One place from the end of the target chain sits an arginine, offering a binder both a positive charge and a long side chain to lean against. It belongs to a LexA repressor DNA-binding domain-containing protein from Paenibacillus, possibly represented here by a single domain.

Target sequence: MKPLSKRQYAALQAIIKLSEDHGYPPTVREIMKEIELTSSSTVQVLLDKLEAKGYIKREGKTPRALTVLIRA

The binder is a 122-residue nanobody, which starts as: QVQLVETGGGLVQAGGSLRLSCAASGNLSNILQTGWYRQAPGKQRELVAAIIGKSFIVYADSVQGRFTISRDNAKNAVYLQMNSLTPEDTAVYFCNAMILIDVETGTIEDYWGQGTQVTVSS

The two are predicted to dock like this:
Amino acid sequence: MKPLSKRQYAALQAIIKLSEDHGYPPTVREIMKEIELTSSSTVQVLLDKLEAKGYIKREGKTPRALTVLIRA
Amino acid sequence: QVQLVETGGGLVQAGGSLRLSCAASGNLSNILQTGWYRQAPGKQRELVAAIIGKSFIVYADSVQGRFTISRDNAKNAVYLQMNSLTPEDTAVYFCNAMILIDVETGTIEDYWGQGTQVTVSS
């Protein structure tokens, strides 16, 4: 299992929390707000890292096409 | 370390029900996900149901409305109630947990049970 940086883990925790709160996956903008980052490109890099490590999956073109964890 | 042990599998007629249990022991302080996967002969292991975080539940399309995942935190147990079973549900069912085991390094580990066979006869 590949380790996460503190910021990557914070992003993962935010995605989990937002999914719990909403009952559906968050958008990038909602994640930015939760972890207090104003740059969408910075958040996209975090999401790229999480996806490369298998902790999220982004499918399709809708704002809520994010799947968190699951993996196998 | 963490151990997961599945129980409740067996042989059941189509249309029947089974309840699977997964008992967890060890250091369970930072569970990110618990869930059930299954693997039929000659197929890849697939998700059945998962609890993400504390309360966000996801089901595979093929089991939606027939299966219910739940968790008892006091007993460190995860359950899968399987209703309206069909022969296509025949598989080995595995309990899984994703756990943050080292906060400083951000290390997440997957833990798997040994599996329990579910066989649905027509």

All the structures and binding effects below, however plausible, are computed rather than measured. Numbering runs sequentially along each chain and follows no antibody scheme.

In the starting model, the binder's CDR1 loop and framework meet the target's tail, Leu69 to Ala72. CDR2 covers the end of a helix around target Glu20, while CDR3 spans target Leu4, Tyr9, Tyr55 and that arginine, Arg71. Every mutation is in the binder, and each variant is built on, and compared with, the best design so far.

## Variant 1: Leu32Phe + Thr107Asn

Leu32 in CDR1 grazes target Tyr9, Ile16 and Leu69, and Thr107 in CDR3 just reaches target Pro3. Following Leu32Phe + Thr107Asn, the complex shows impaired predicted binding, so the starting design stays.

The variant has no reliable pose. The larger ring may crowd the target, or asparagine may suit the loop less well, but the two effects cannot be separated.

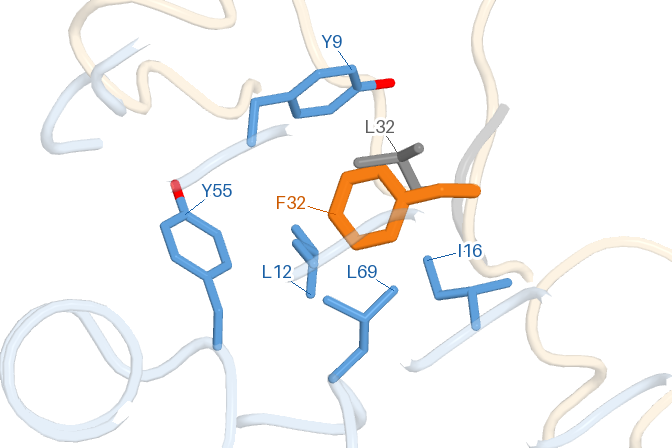
Leu32Phe laid onto the earlier pose, with the old side chain gray, the new one orange, and target residues including Tyr9, Ile16 and Leu69 blue. Dashes in these pictures mark polar contacts in a single prediction; the discussion ignores those that don't recur across predictions.

## Variant 2: Gly106Leu

Gly106 in CDR3 makes a backbone-to-backbone hydrogen bond with target Leu4. Gly106Leu leaves the nanobody about as good a binder in the prediction, and is not kept.

Leucine retains the bond and adds packing against target Lys6 and Tyr9. Elsewhere, contacts with target Ile70 and Ala72 are lost, which may cancel the gain.

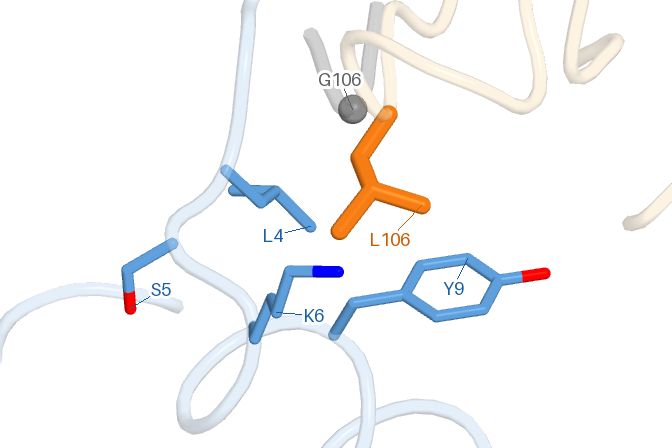
Gly106Leu beside target Leu4, Ser5, Lys6 and Tyr9.

## Variant 3: Gln33Ser

Gln33 in CDR1 rests against target Leu69 and Ile70 and hydrogen bonds to the latter's backbone. With Gln33Ser, predicted affinity goes up, and the mutation is carried forward.

Serine bonds to the backbone of target Leu69 instead, and packs against that residue. Other binder residues gain packing on target Met1, Leu69 and Arg71, while losing hydrogen bonds to Ile70 and Glu20 and a contact with Ala72. The shorter side chain probably lets the target's tail settle differently.

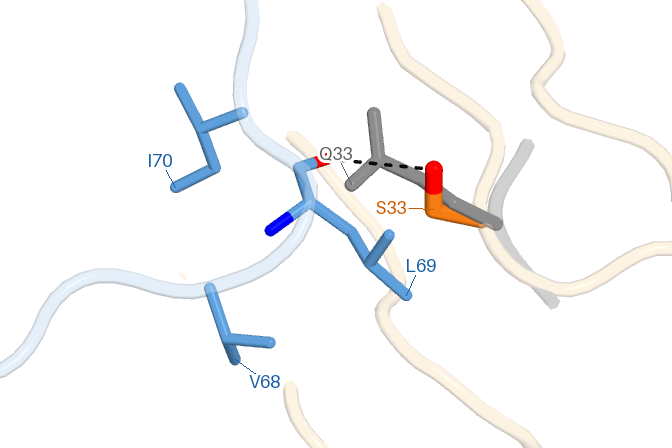
Gln33Ser beside target Val68, Leu69 and Ile70.

## Variant 4: Phe56Tyr

Phe56 in CDR2 lies where a target helix turns into a loop, touching Ser19, Glu20, Gly23, Tyr24 and Pro25. Engineered into the best design so far, Phe56Tyr greatly loosens predicted binding and is dropped.

No dependable complex emerges. Tyrosine adds only a hydroxyl, which suggests that this spot lacks room or a partner for it.

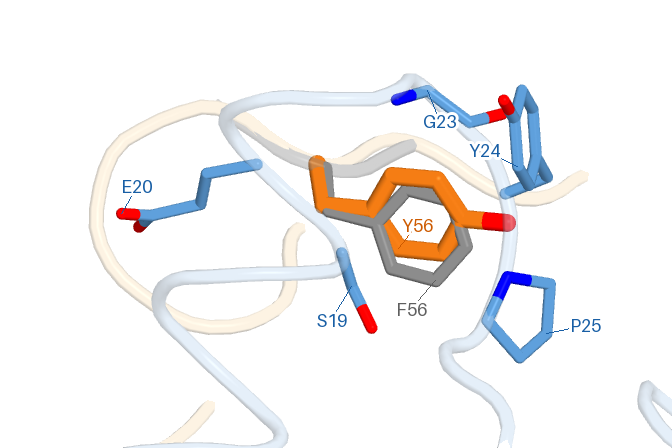
Phe56Tyr laid onto the earlier pose, with target Ser19, Glu20 and Tyr24.

## Variant 5: Met98Ile

Met98 in CDR3 contacts target Met1, Leu69 and Arg71. Following Met98Ile, modelled binding is severely impaired, and methionine stays.

The binder cannot be placed with confidence. Isoleucine is also hydrophobic, but shorter and branched near the backbone, so its fit may depend more on its surroundings.

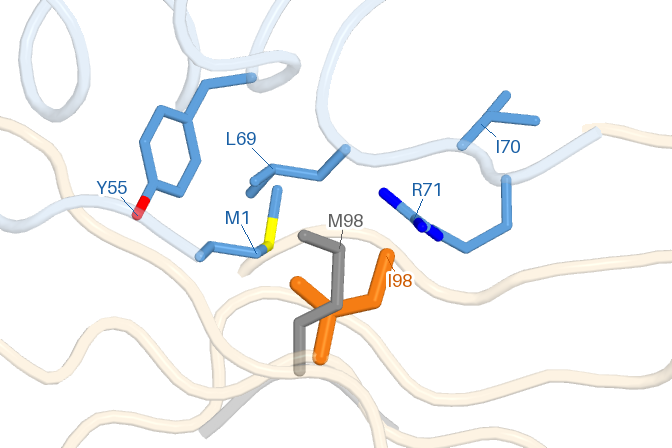
Met98Ile laid onto the earlier pose, with target Met1, Leu69 and Arg71.

## Variant 6: Val103Glu

Val103 in CDR3 has no consistent contact with the target. Val103Glu leaves a much weaker predicted binder and is discarded.

The pose becomes uncertain, and the contacts do not explain why.

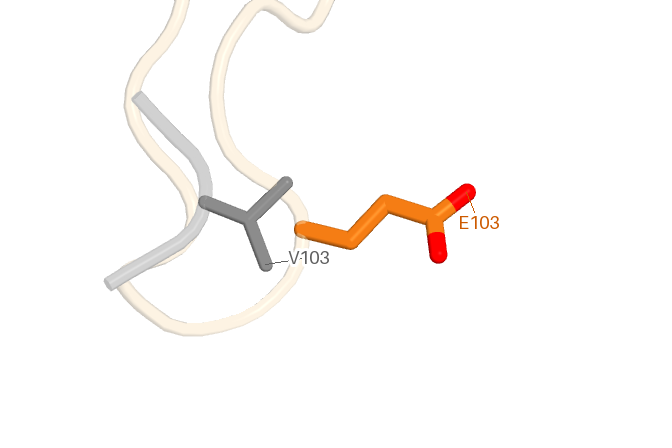
Val103Glu, with no target residue close enough to draw.

## Variant 7: Leu28Thr + Gly106Val

Leu28 in CDR1 makes no lasting target contact, while Gly106 in CDR3 has its backbone bond to target Leu4. For Leu28Thr + Gly106Val, predicted affinity is sharply up, and both mutations join Ser33.

Val106 keeps the bond and packs against target Leu4, Lys6 and Tyr9, and binder Ser55 regains its backbone hydrogen bond to target Glu20. Valine favors an extended backbone, which may suit this pairing better than glycine or leucine does. Thr28 has no steady contact, making valine the likelier contributor, though neither is tested alone.

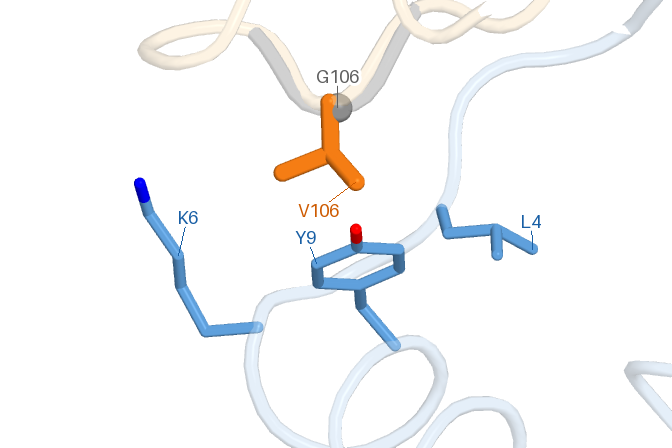
Gly106Val beside target Leu4, Lys6 and Tyr9.

## Variant 8: Ile108Arg

Ile108 in CDR3 leans on target Tyr55. Built into the best design so far, Ile108Arg loosens predicted binding drastically and is rejected.

There is no trustworthy pose. A long, charged side chain is probably a poor substitute for compact hydrophobic packing, especially with target Arg71 nearby.

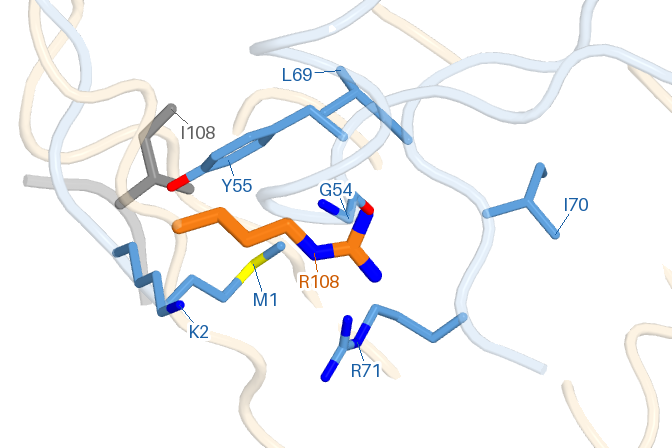
Ile108Arg laid onto the earlier pose, with target Met1, Tyr55 and Arg71.

## Variant 9: Asp110Asn

Asp110 in CDR3 lies against target Arg71 and forms a salt bridge with it. Following Asp110Asn, the complex shows greatly impaired computed binding, so aspartate remains.

The variant finds no clear binding position. Asparagine has nearly the same shape but no charge, pointing to the salt bridge as the likely loss.

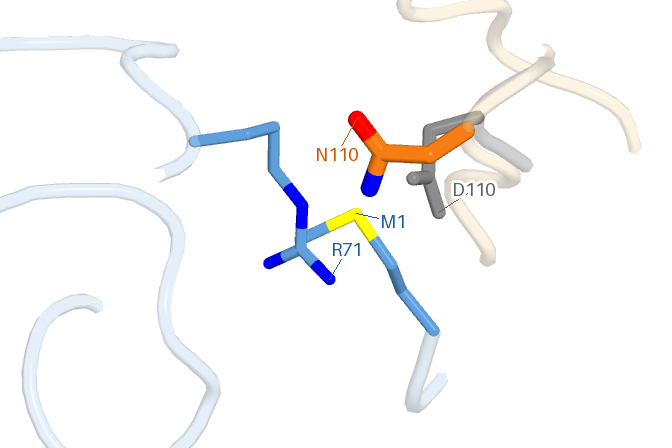
Asp110Asn laid onto the earlier pose, with target Met1 and Arg71.

## Variant 10: Ser33Trp + Phe56Tyr

Binder Ser33 bonds to the backbone of target Leu69, and binder Phe56 covers the turn around target Gly23. Ser33Trp + Phe56Tyr leaves a far weaker predicted binder, and neither is kept.

No reliable interface is modelled. Phe56Tyr was already damaging alone, so this says little about tryptophan, although its bulk could well crowd the target's tail.

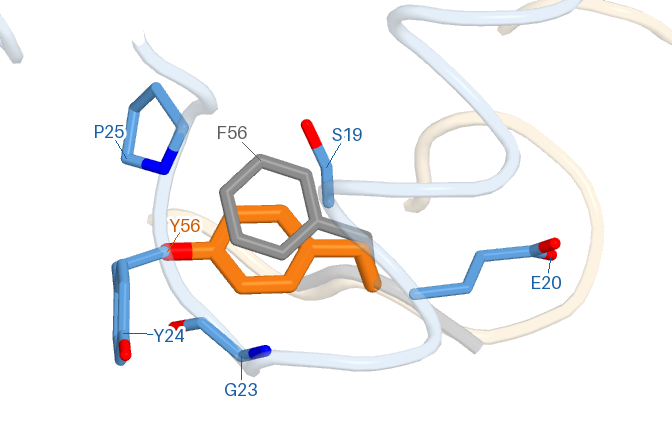
Phe56Tyr laid onto the earlier pose, with target Glu20, Gly23 and Tyr24.

## Variant 11: Phe56Leu

The ring of binder Phe56 spans target Ser19, Glu20 and Gly23 through Pro25. With Phe56Leu, predicted affinity is steeply down, and phenylalanine stays.

The binder's placement is doubtful. Hydrophobicity alone seems insufficient here, perhaps because leucine lacks a broad, flat face to lay across the turn.

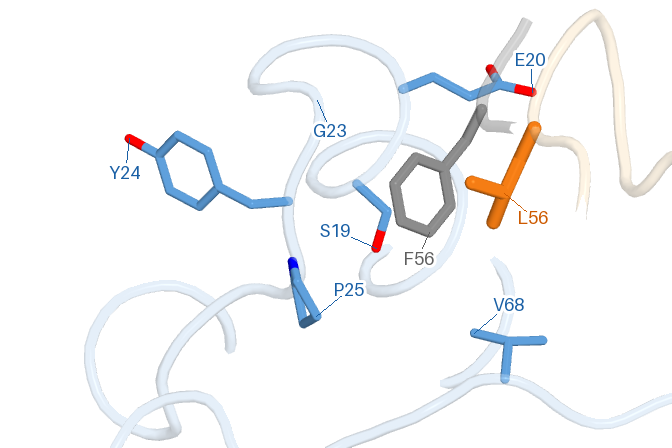
Phe56Leu among target Ser19, Glu20, Tyr24 and Val68.

## Variant 12: Met98Ile

With Thr28 and Val106 now in the binder, its Met98 touches target Met1, Tyr55, Leu69 and Arg71. Engineered into this design, Met98Ile tightens predicted binding and is carried forward.

Ile98 keeps only the Leu69 and Arg71 contacts, but binder Ile108 gains packing on target Leu4 and Tyr9. The same mutation fared badly in variant 5. One reading is that a CDR3 better anchored by Val106 can settle around the shorter side chain.

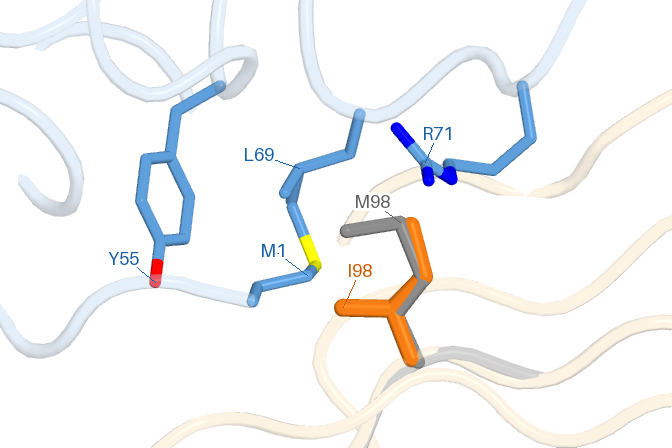
Met98Ile among target Met1, Tyr55, Leu69 and Arg71.

## Variant 13: Asp110Asn

Binder Asp110 now touches target Met1 while keeping its salt bridge to Arg71. Following Asp110Asn, predicted binding is heavily impaired, and the mutation is dropped.

Again no convincing pose appears. The same result in two backgrounds strengthens the inference that the negative charge matters.

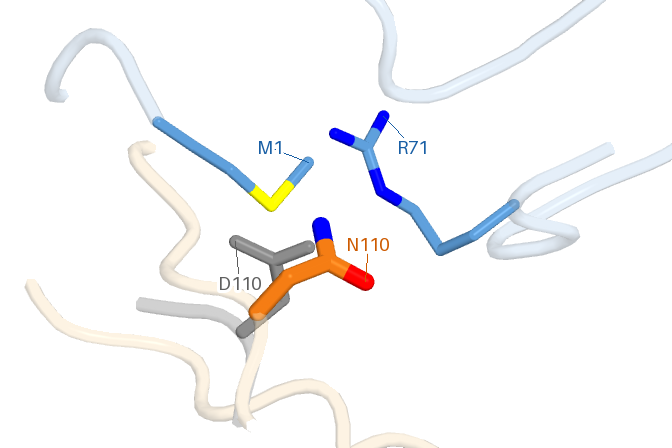
Asp110Asn laid onto the earlier pose, beside target Met1 and Arg71.

## Variant 14: Phe56His + Asn96Glu

Binder Phe56 sits on target Ser19, Glu20, Gly23 and Tyr24, while Asn96 in CDR3 only brushes target Arg71. Phe56His + Asn96Glu leaves a much weaker binder in the prediction and is set aside.

The complex is too uncertain to read. Histidine may be too polar for the turn, or glutamate may be awkward to accommodate despite the nearby arginine.

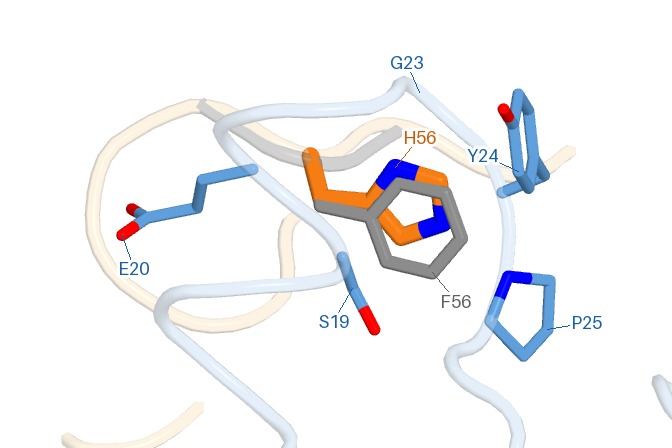
Phe56His laid onto the earlier pose, with target Ser19, Glu20 and Tyr24.

## Variant 15: Lys54Tyr

Lys54 in CDR2 hydrogen bonds to target Glu20 through its own backbone. For Lys54Tyr, predicted affinity is far down, so lysine is retained.

No firm pose results. Tyrosine could make the same backbone bond, so that contact does not explain the loss. Lysine's charge may help attract the glutamate.

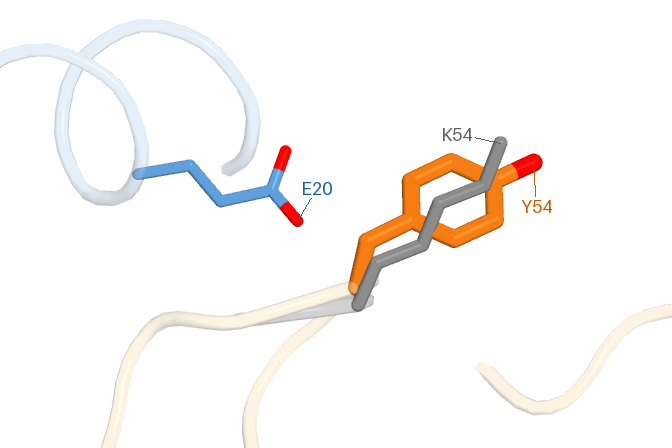
Lys54Tyr laid onto the earlier pose, with target Glu20.

## Variant 16: Leu32Asp

Leu32 in CDR1 lightly touches target Tyr9, Gln13 and Leu69. Introduced into the best design so far, Leu32Asp greatly loosens modelled binding and is not kept.

The binder has no settled position. Aspartate probably pays a price for shedding water beside this largely nonpolar patch.

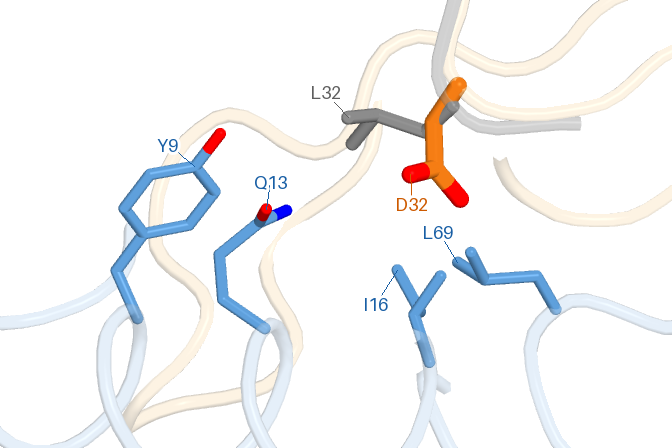
Leu32Asp laid onto the earlier pose, with target Tyr9, Gln13, Ile16 and Leu69.

## Variant 17: Ile98Met + Glu104Trp

In CDR3, Ile98 packs against target Leu69 and Arg71, and the backbone of Glu104 bonds to target Lys6. Following Ile98Met + Glu104Trp, predicted binding is badly impaired, and both are discarded.

No pose is convincing. Restoring methionine undoes a gain, but variant 7 had a defined interface with it. Tryptophan therefore probably contributes, perhaps by removing a negative charge near target Lys6.

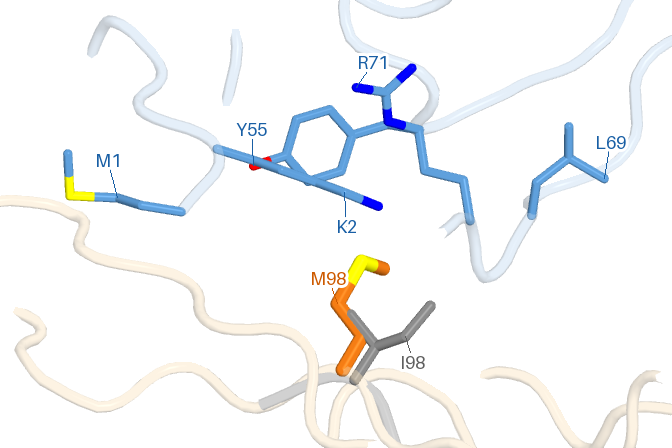
Ile98Met among target Met1, Tyr55, Leu69 and Arg71.

## Variant 18: Val103Glu

The backbone of Val103 in CDR3 now hydrogen bonds to target Lys6. Val103Glu leaves a roughly equal predicted binder, so valine stays.

Glutamate preserves the bond, which needs no particular side chain. The contrast with variant 6 suggests that the intervening mutations make this loop more tolerant here.

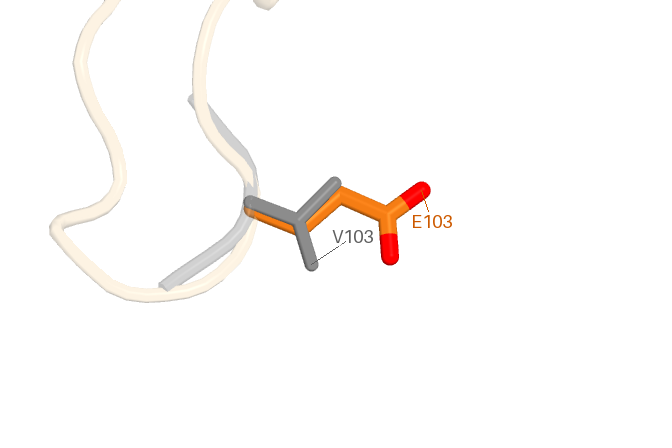
Val103Glu, with no target residue near enough to show.

## Variant 19: Asp102Asn + Val106Gly

In CDR3, Asp102 has no persistent target contact, while Val106 bonds to target Leu4 and packs against Leu4, Lys6 and Tyr9. With Asp102Asn + Val106Gly, predicted affinity falls sharply, and neither is adopted.

The pose is unreliable. Losing valine's packing is a plausible cause, echoing variant 5, which also paired Ile98 with Gly106. The lost charge at binder position 102 could matter too.

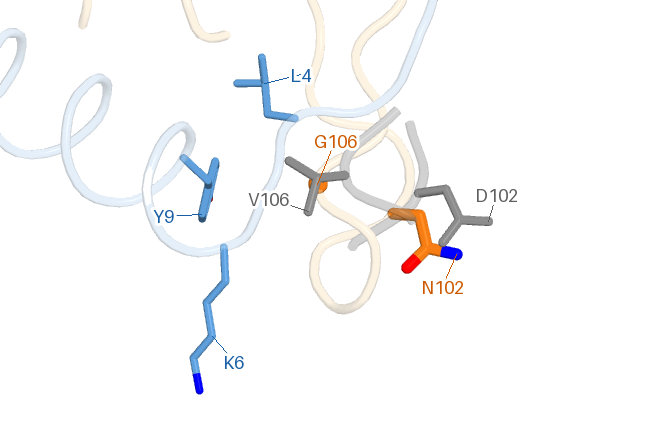
Val106Gly and Asp102Asn, with target Leu4, Lys6 and Tyr9.

## What this target wants

The best design overall is variant 12, carrying Leu28Thr + Gln33Ser + Met98Ile + Gly106Val. It is predicted to bind far better than the start, with a confidently modelled interface.

Final sequence: QVQLVETGGGLVQAGGSLRLSCAASGNTSNILSTGWYRQAPGKQRELVAAIIGKSFIVYADSVQGRFTISRDNAKNAVYLQMNSLTPEDTAVYFCNAIILIDVETVTIEDYWGQGTQVTVSS

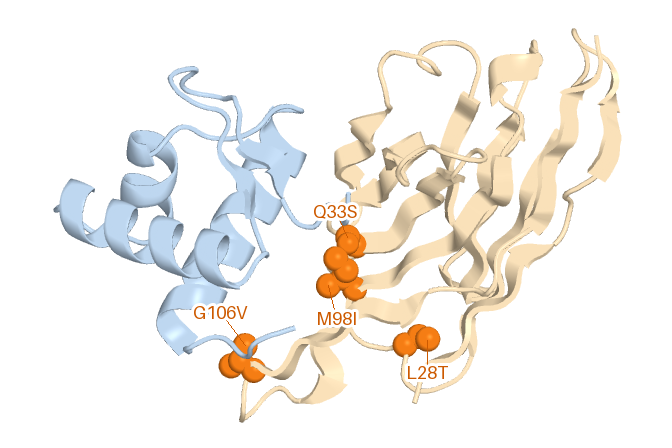
The whole final complex, with the target pale blue, the binder pale orange and the side chains that differ from the start as orange spheres.

Along the target's tail, the predictions favor a small hydrogen-bonding residue at binder position 33, facing Leu69, and a negative charge at 110, facing Arg71. Framework residues Tyr37, Leu47 and Trp112 add packing, though none is varied. At the target's helix end, they favor phenylalanine at binder position 56 and lysine at 54, with the CDR2 backbone bonding to target Glu20.

In CDR3, they favor backbone hydrogen bonds to target Met1, Leu4 and Lys6, supported by branched hydrophobic side chains: valine at 106 and isoleucine at 108. Isoleucine at 98 helps only in the design that already carries Thr28 and Val106.

The predictions argue against neutralizing the binder's Asp110, putting aspartate at 32 or arginine at 108, swapping Lys54 for tyrosine, or replacing Phe56, even with a close relative.